The target is a ribosomal-protein-serine acetyltransferase from Halolactibacillus: MYNYVIEEGIELRPLQVFHTEPLYHLIKASKQHLREFLIFVDLTTKEEHTRQFVEETVLSNAKMKTFVSVIYVDNQVAGLVGFNDIDYQNKRAEIGYWLGEPYIGQGIMTKSAEKMIAYGFDALQLNRMDLKAASTNAKSRAVAERLGFKEEGIIRQAEWMHDHYLDHVHYGLLKHEYNKRTQVNK

The starting design is a 64-residue minibinder: MTEEDIRAMEGVKHLAEYLKENGKDALKRMSVDEIFELLKDYMTDDQISLLIAVLDPKRFMGNN

Structure prediction before any mutation:
């Protein structure tokens, strides 16, 4: 995937190894914000941890097993969005994302995820998108709901996070639901 | 080869035996704390984090 301009100052770029350093610094700067719902923040204590993740993901993207993109805001690395797992046999993918703390609350994630959803349905011909969010993560749940995802269930105590369990709300979006939503004259 | 490197190799072997007994997908079902508990006697925290990044990199992407 090449650079994709969503709007002035917001774009998606393919993940590359040179993103290691700015991603690592963004994770460190956003640690307290991110660690509430993302366990990898506590795993990321050195740049080499981020480098290993980036290198493996670049390879996985090249093999089309994942499709992870970097979110840019005003030419700065702002976060990640993409398909963590693409199941071509069953034509579905799991979408994941995060934003650094300076970039939250500005509609950036909704716009970025919307582009990935369109790519998955229109270019990859997928049938279904999966999304999970912690039940208490109101911001992530709001993104899913604005994008037309349907709540399909709650998996209680699905993830151990520091000193407590998180419940996961599971969302799905089907191709025909996406097509109906995008039939509006845009 | 350092003593730390030798111990880490024993940790990888320990993990392999664990997966043999519990199934090759067992790592994906373990919490981070369970993985650290399995390997803490063999590897530093940084080594365990690196191993997780190699074997299950999607944990470093995450979902909100």
């Amino acid at each position: 995937m090449y650079n994709y301009v969503i709007e002035e100052g917001i774009e998606l770029r393919p993940l590359q190894v040179f993103h290691t350093e700015p991603l690592y610094h963004l994770i460190k700067a956003s640690k307290q914000h991110l660690r509430e719902f993302l366990i990898f923040v506590d795993l990321t204590t050195k740049e080499e941890h981020t480098r290993q993740f980036v290198e493996e993901t670049v390879l996985s993207n090249a093999k089309m097993k994942t499709f992870v993109s970097v979110i840019y805001v005003d030419n700065q690395v702002a976060g990640l969005v993409g398909f963590n797992d693409i199941d071509y046999q069953n034509k579905r993918a799991e979408i994941g994302y995060w934003l650094g703390e300076p970039y939250i609350g500005q509609g950036i994630m909704t716009k970025s995820a919307e582009k990935m959803i369109a790519y998955g349905f229109d270019a990859l011909q997928l049938n279904r998108m999966d999304l999970k969010a912690a039940s208490t993560n109101a911001k992530s749940r709001a993104v899913a709901e604005r994008l037309g995802f349907k709540e399909e269930g709650i998996i209680r105590q699905a993830e151990w996070m520091h000193d407590h369990y998180l419940d996961h709300v599971h969302y799905g979006l089907l191709k025909h639901e996406y097509n109906k939503r995008t039939q509006v004259n845009k | 080869m350092t003593e730390e490197d030798i111990r880490a190799m024993e940790g990888v072997k320990h993990l392999a035996e664990y997966l043999k007994e519990n199934g090759k997908d067992a790592l994906k079902r373990m919490s981070v704390d369970e993985i650290f508990e399995l390997l803490k006697d063999y590897m530093t925290d940084d080594q365990i984090s690196l191993l997780i990044a190699v074997l299950d990199p999607k944990r470093f992407m995450g979902n909100n």

The site spans helices, strands and loops of the target. The binder's second helix lies against target Ile39, Leu43 and Trp160, and its third against Leu43, His49 and Gln52. Its fourth helix meets target Phe40, Phe53 and the neighboring strands, while its tail reaches Ala134. All structures and outcomes here are computed, so any change in binding is a prediction rather than a measurement.

What happens when binder methionine 61, in the fourth helix, is changed to lysine?

Result: The variant ranks far worse than the starting design. Met61 nestles among target Phe53, Val68, Leu80, Val81, Asn84 and Gly96, a largely nonpolar pocket. With lysine, the binder cannot be placed reliably. The side chains are similar in length, so the likely problem is the cost of burying a charge.

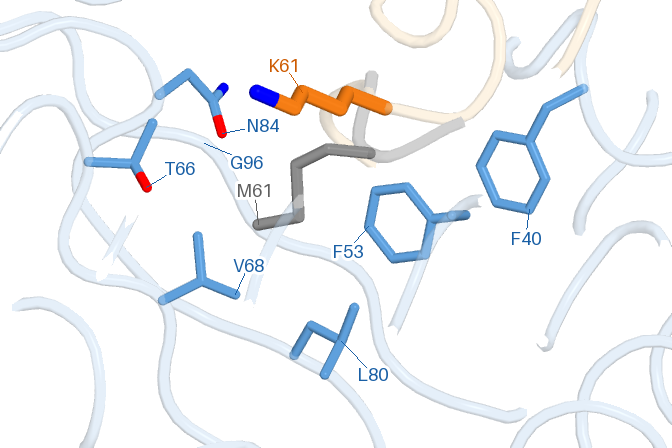
Methionine 61 to lysine is shown near target Phe53, Val68 and Leu80, with the old side chain gray, the new one orange and target residues blue. In every panel, a dashed line is a polar contact in that particular model; the text counts only contacts that most of the models share.

How does the binder fare with methionine 61 to phenylalanine and, in the tail, asparagine 63 to methionine?

Result: This pair also ranks far worse. Asn63 originally only grazes the target, around Leu38 and Lys132, and the variant gives no dependable complex to inspect. A rigid ring may fit the pocket less well than flexible Met61, though either mutation could be responsible.

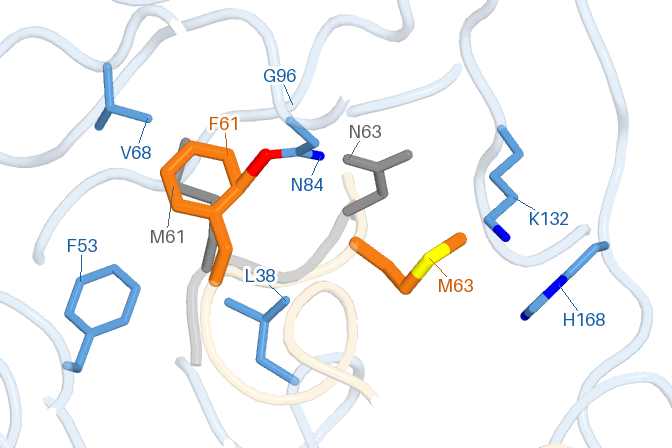
Methionine 61 to phenylalanine and asparagine 63 to methionine appear with target Leu38, Phe53, Val68 and Lys132.

What about methionine 61 to glutamine with asparagine 63 to tyrosine?

Result: The combination is predicted to be deleterious, and the starting design remains the running best. Again the binder's position is uncertain. Glutamine is flexible and close to methionine in size, but its polar amide may be poorly suited to the pocket. The tyrosine's share is not isolated.

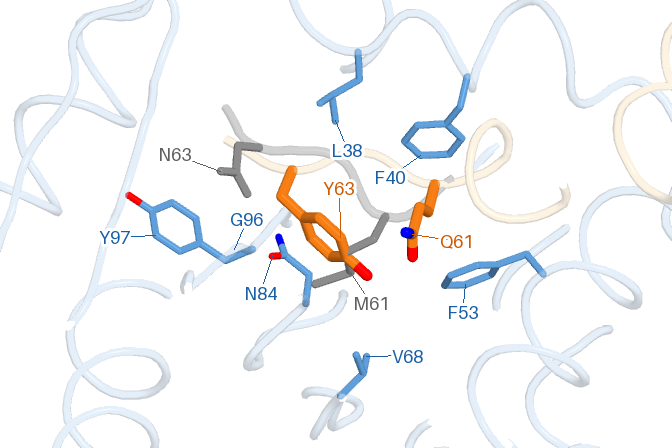
Methionine 61 to glutamine and asparagine 63 to tyrosine are drawn with target Leu38, Phe53, Val68 and Tyr97.

What follows from changing aspartate 33 to tyrosine in the binder's second helix and serine 49 to valine in its third?

Result: The variant ranks better and becomes the running best. Asp33 touched and hydrogen-bonded to target Trp160; Tyr33 rests against both Trp160 and Ile39 and bonds to the backbone of target His162. Val49 gives up serine's hydrogen bond to the target Leu43 backbone but stays against Leu43 and His49. Elsewhere, binder Val54 gains target Glu56, while binder Asp46 loses contacts with Thr45 and His49. Added nonpolar surface plausibly outweighs the lost bonds, but neither mutation can be credited alone.

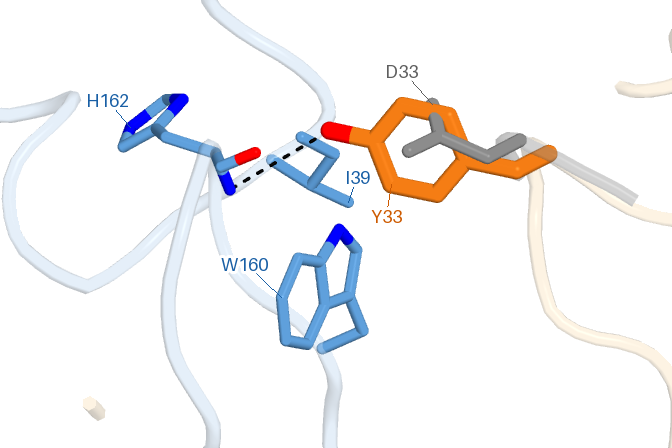
Aspartate 33 to tyrosine is shown beside target Ile39, Trp160 and His162.

How does the third helix respond to alanine 53 to aspartate?

Result: The mutation is predicted to be strongly deleterious. Binder Ala53 sits against target Gln52, and no trustworthy arrangement emerges with aspartate. A carboxylate here would probably lose water without finding a compensating partner, and aspartate is also a poorer helix former.

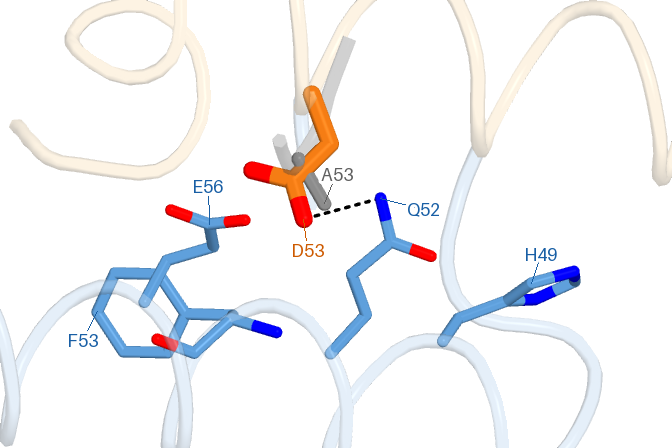
Alanine 53 to aspartate appears among target His49, Gln52, Phe53 and Glu56.

In the binder's tail, what comes of asparagine 63 to tyrosine together with asparagine 64 to valine?

Result: The pair is predicted to be neutral and is not kept. Where Asn63 made only glancing contact, Tyr63 lies against target Lys132 and His168 and hydrogen-bonds to Glu159 and His168. Val64 loses a backbone bond to target Ala134, keeps one to Asn137, adds one to Ser140, and touches Tyr97 and Ser140. The richer contacts do not explain the unchanged ranking.

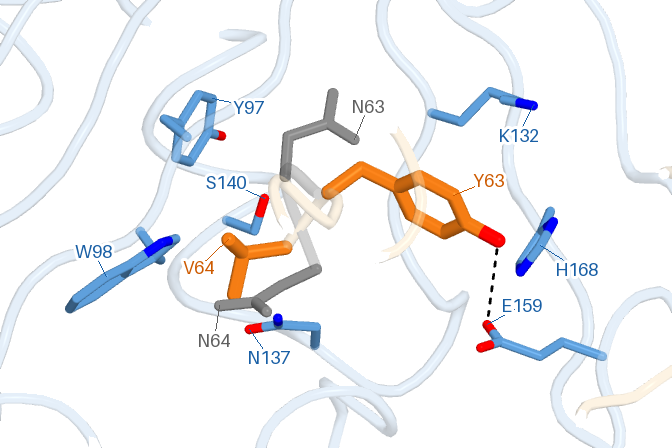
Asparagine 63 to tyrosine and asparagine 64 to valine are shown with target Tyr97, Lys132, Ser140, Glu159 and His168.

What is the effect of valine 32 to isoleucine, in the second helix, combined with alanine 53 to isoleucine?

Result: The combination is predicted to be beneficial, and both mutations join the running best. Binder Ile32 touches target Ile39 and Leu43, just as valine did. Binder Ile53 keeps alanine's contact with target Gln52 and extends to His49 and Phe53. Binder Phe60 also picks up target Leu43, while Val54 lets go of target Glu56. Better filling around position 53 is a reasonable reading, although the mutations are not tested separately.

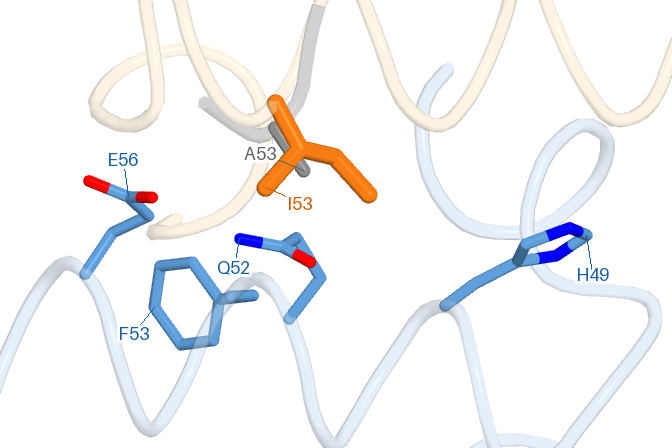
Alanine 53 to isoleucine is drawn against target His49, Gln52, Phe53 and Glu56.

How does isoleucine 53 to threonine fare alongside glycine 62 to phenylalanine, at the start of the tail?

Result: The variant ranks far worse. Thr53 retains target Gln52 and Phe53 but loses His49, and binder Phe60 parts from target Leu43. Phe62 presses on target Leu38, Phe40 and Gly96, which glycine only skimmed. The ring may crowd the interface, or the smaller, more polar threonine may leave it underfilled.

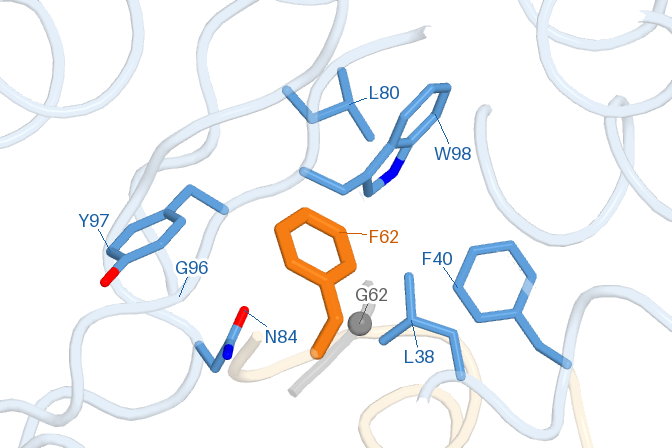
Glycine 62 to phenylalanine is shown near target Leu38, Phe40 and Gly96.

What does phenylalanine 60 to tyrosine do in the binder's fourth helix?

Result: It ranks worse than the running best. Both rings contact target Phe40, Leu43 and Phe53, so the partners alone do not explain the drop. Tyrosine adds only a hydroxyl, which may be costly to bury among nonpolar side chains.

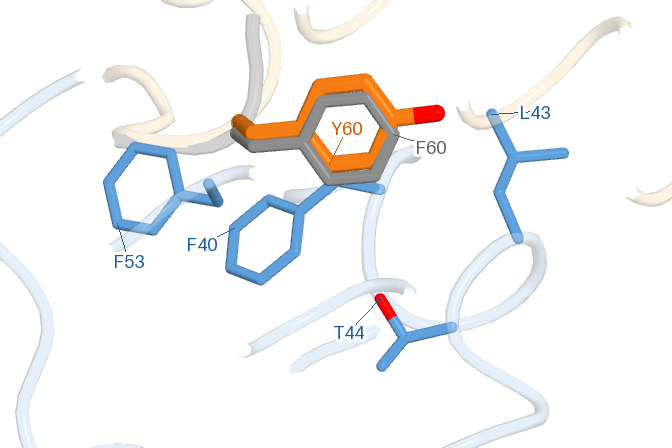
Phenylalanine 60 to tyrosine appears with target Phe40, Leu43, Thr44 and Phe53.

And at the tip of the binder's tail, what does asparagine 64 to phenylalanine do?

Result: The ranking is about the same, so asparagine stays. Asn64 touches target Tyr97 and makes a backbone bond with Ala134. Phe64 spreads across target Ile95, Tyr97, Leu131, Ser140 and Val143, its backbone bonding instead to Lys132 and Ser140. Perhaps a chain end is too mobile for such contacts to count for much.

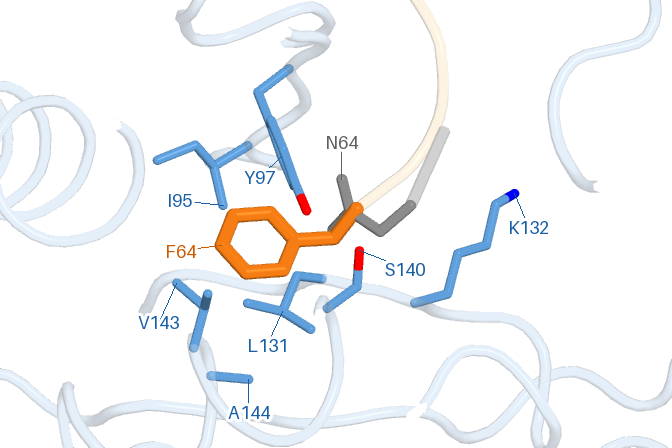
Asparagine 64 to phenylalanine is drawn among target Ile95, Tyr97, Leu131, Ser140 and Val143.

What happens with isoleucine 53 to tyrosine and asparagine 63 to aspartate?

Result: Together they are predicted to be strongly deleterious. Tyr53 keeps isoleucine's target partners, His49, Gln52 and Phe53, and adds a hydrogen bond to Thr44. Asp63 stays against target Lys132 and forms a salt bridge with it, but also approaches negatively charged Glu94. Repulsion there, or too much bulk at binder position 53, could outweigh the new bonds.

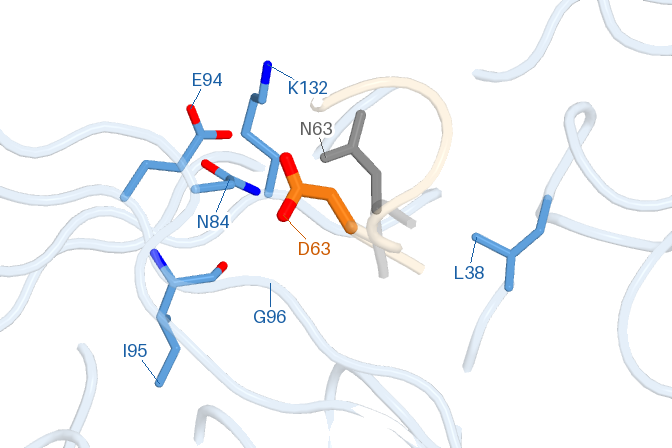
Asparagine 63 to aspartate is shown with target Glu94 and Lys132.

In the loop before the binder's second helix, what comes of serine 31 to tyrosine?

Result: The variant ranks better and takes over as the running best. Ser31 had no consistent contact with the target, whereas Tyr31 lies against target Glu159, Trp160 and Tyr165 and hydrogen-bonds to the Gln157 backbone. Binder Tyr33 switches its hydrogen bond from target His162 to Tyr165, and binder Lys58 comes near the like-charged target Lys132. The gain probably comes from extending the interface over an aromatic patch beyond serine's reach.

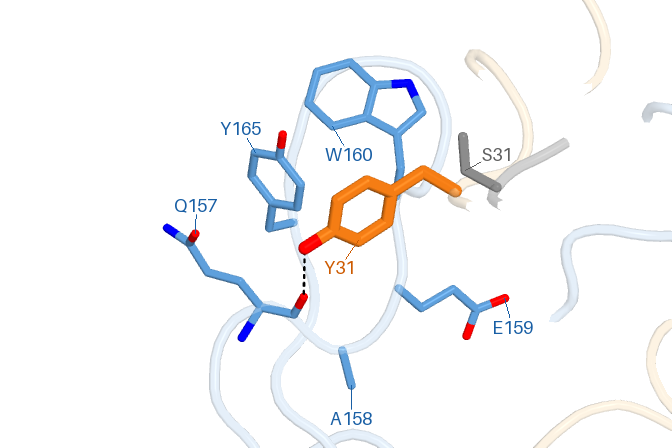
Serine 31 to tyrosine appears beside target Gln157, Glu159, Trp160 and Tyr165.

How does aspartate 46 to asparagine, in the third helix, affect the design?

Result: It is predicted to be neutral and is not carried forward. Binder Asp46 hydrogen-bonds to target His49 but sits near negatively charged Glu48. Asn46 keeps the bond, removes that charge conflict and touches target Lys46, while binder Asn63 gains contact with target Lys132. The repulsion may be mild to begin with, perhaps screened by water.

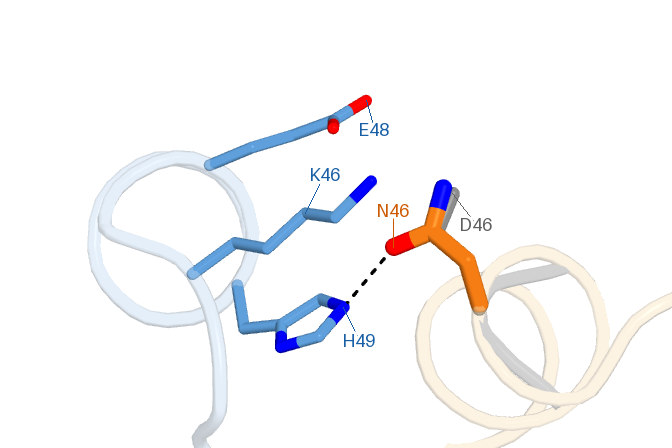
Aspartate 46 to asparagine is drawn with target Lys46, Glu48 and His49.

What about phenylalanine 36 to glutamate in the binder's second helix?

Result: The variant ranks about level with the running best, which stays unchanged. Phe36 leans on target Leu43, which glutamate scarcely reaches, and binder Ile32 loses target Ile39. Tolerance of so different a side chain suggests that position 36 is peripheral.

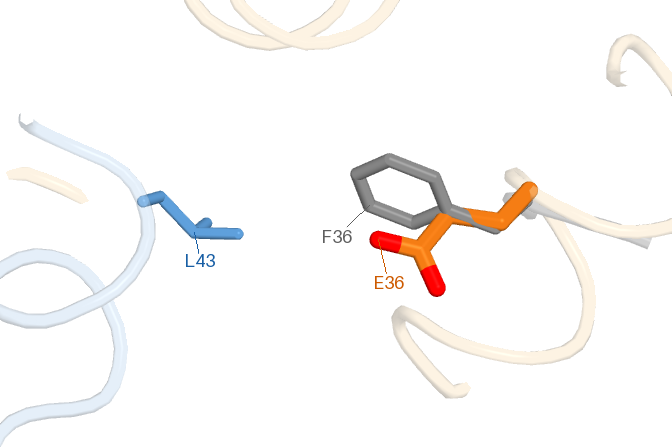
Phenylalanine 36 to glutamate is shown next to target Leu43.

What follows from valine 54 to asparagine in the third helix?

Result: This too is predicted to be neutral, and valine is retained. Val54 rests on target Gln52, while Asn54 only brushes Gln52 and Glu56. Binder Val49 loses target Leu43, and binder Asn63 gains target Lys132. The valine's contact with Gln52 appears to contribute little.

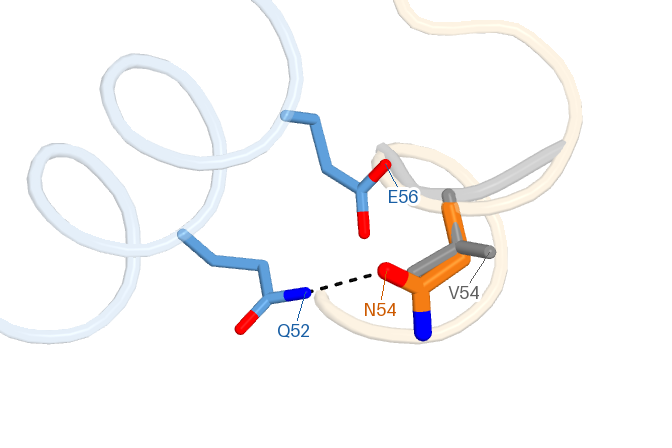
Valine 54 to asparagine appears near target Gln52 and Glu56.

How does the same helix respond to aspartate 46 to tyrosine with isoleucine 53 to leucine?

Result: The variant ranks far worse. In the running best, Asp46 bonds to target His49, and Ile53 fits against target His49, Gln52 and Phase53. The new complex is too uncertain to show what replaces these contacts. Tyrosine's bulk or leucine's different branching could spoil the fit.

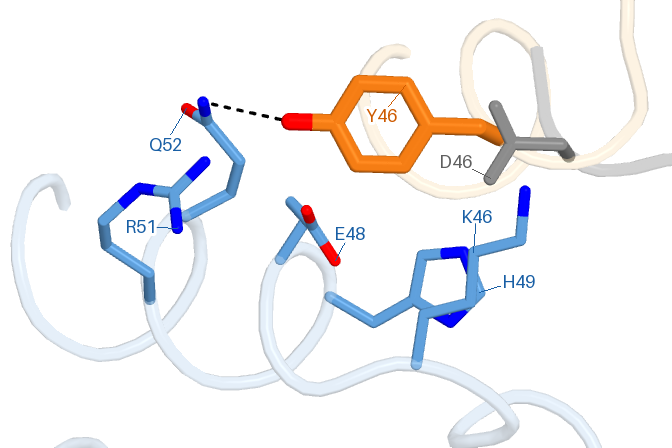
Aspartate 46 to tyrosine is drawn among target Lys46, Glu48, His49 and Gln52.

What is the effect of tyrosine 33 to histidine plus arginine 59 to methionine, the latter in the fourth helix?

Result: The pair is predicted to be deleterious and is dropped. His33 still touches target Trp160 and now hydrogen-bonds to it, but the bond to Tyr165 is gone. Met59, like arginine, hardly meets target Ile39 and Phe40, and binder Lys58 is no longer close to target Lys132. The smaller ring at position 33 may cover its patch less well, though a cost at 59 cannot be excluded.

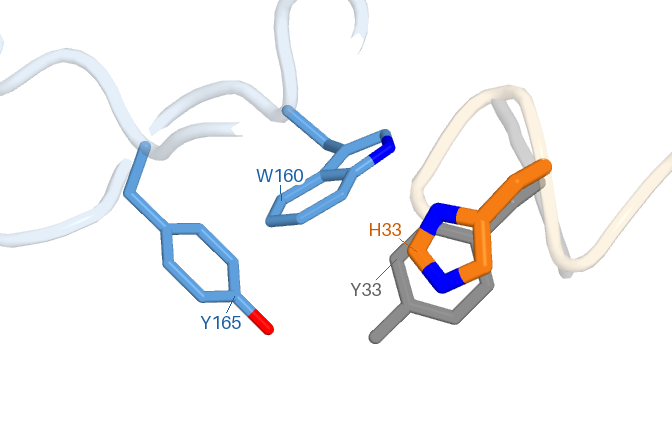
Tyrosine 33 to histidine is shown with target Trp160 and Tyr165.

The best design overall is: MTEEDIRAMEGVKHLAEYLKENGKDALKRMYIYEIFELLKDYMTDDQIVLLIIVLDPKRFMGNN

It carries serine 31 to tyrosine, valine 32 to isoleucine, aspartate 33 to tyrosine, serine 49 to valine and alanine 53 to isoleucine. It ranks far better than the start, and its interface is predicted with confidence.

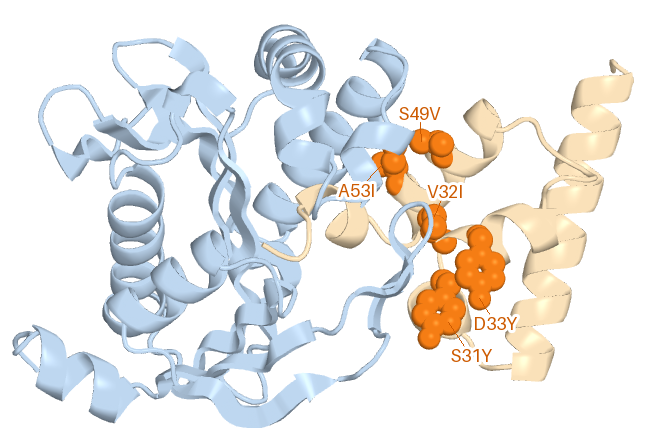
The whole final complex is shown with the target pale blue, the binder pale orange and the side chains that differ from the start as orange spheres.

Against this target, the predictions favor a nonpolar core: flexible methionine at binder position 61 in the pocket of target Phe53, Val68 and Leu80, phenylalanine at 60 against target Phe40 and Leu43, and isoleucine at 53 against target His49, Gln52 and Phe53. They also favor tyrosines at binder positions 31 and 33, combining ring contact with hydrogen bonding around target Trp160 and Tyr165, and branched nonpolar residues at 32 and 49 beside target Leu43. Among the gains, only Tyr31 is isolated; the others arrive in pairs.

The predictions disfavor lysine at binder position 61, aspartate at 53 and an added hydroxyl at 60. Every other replacement of Met61 or Ile53, and a ring at 62, also ranks lower, though always with a companion mutation. Extra contacts from the tail bring no predicted gain, and positions 36 and 54 tolerate the polar residues tried.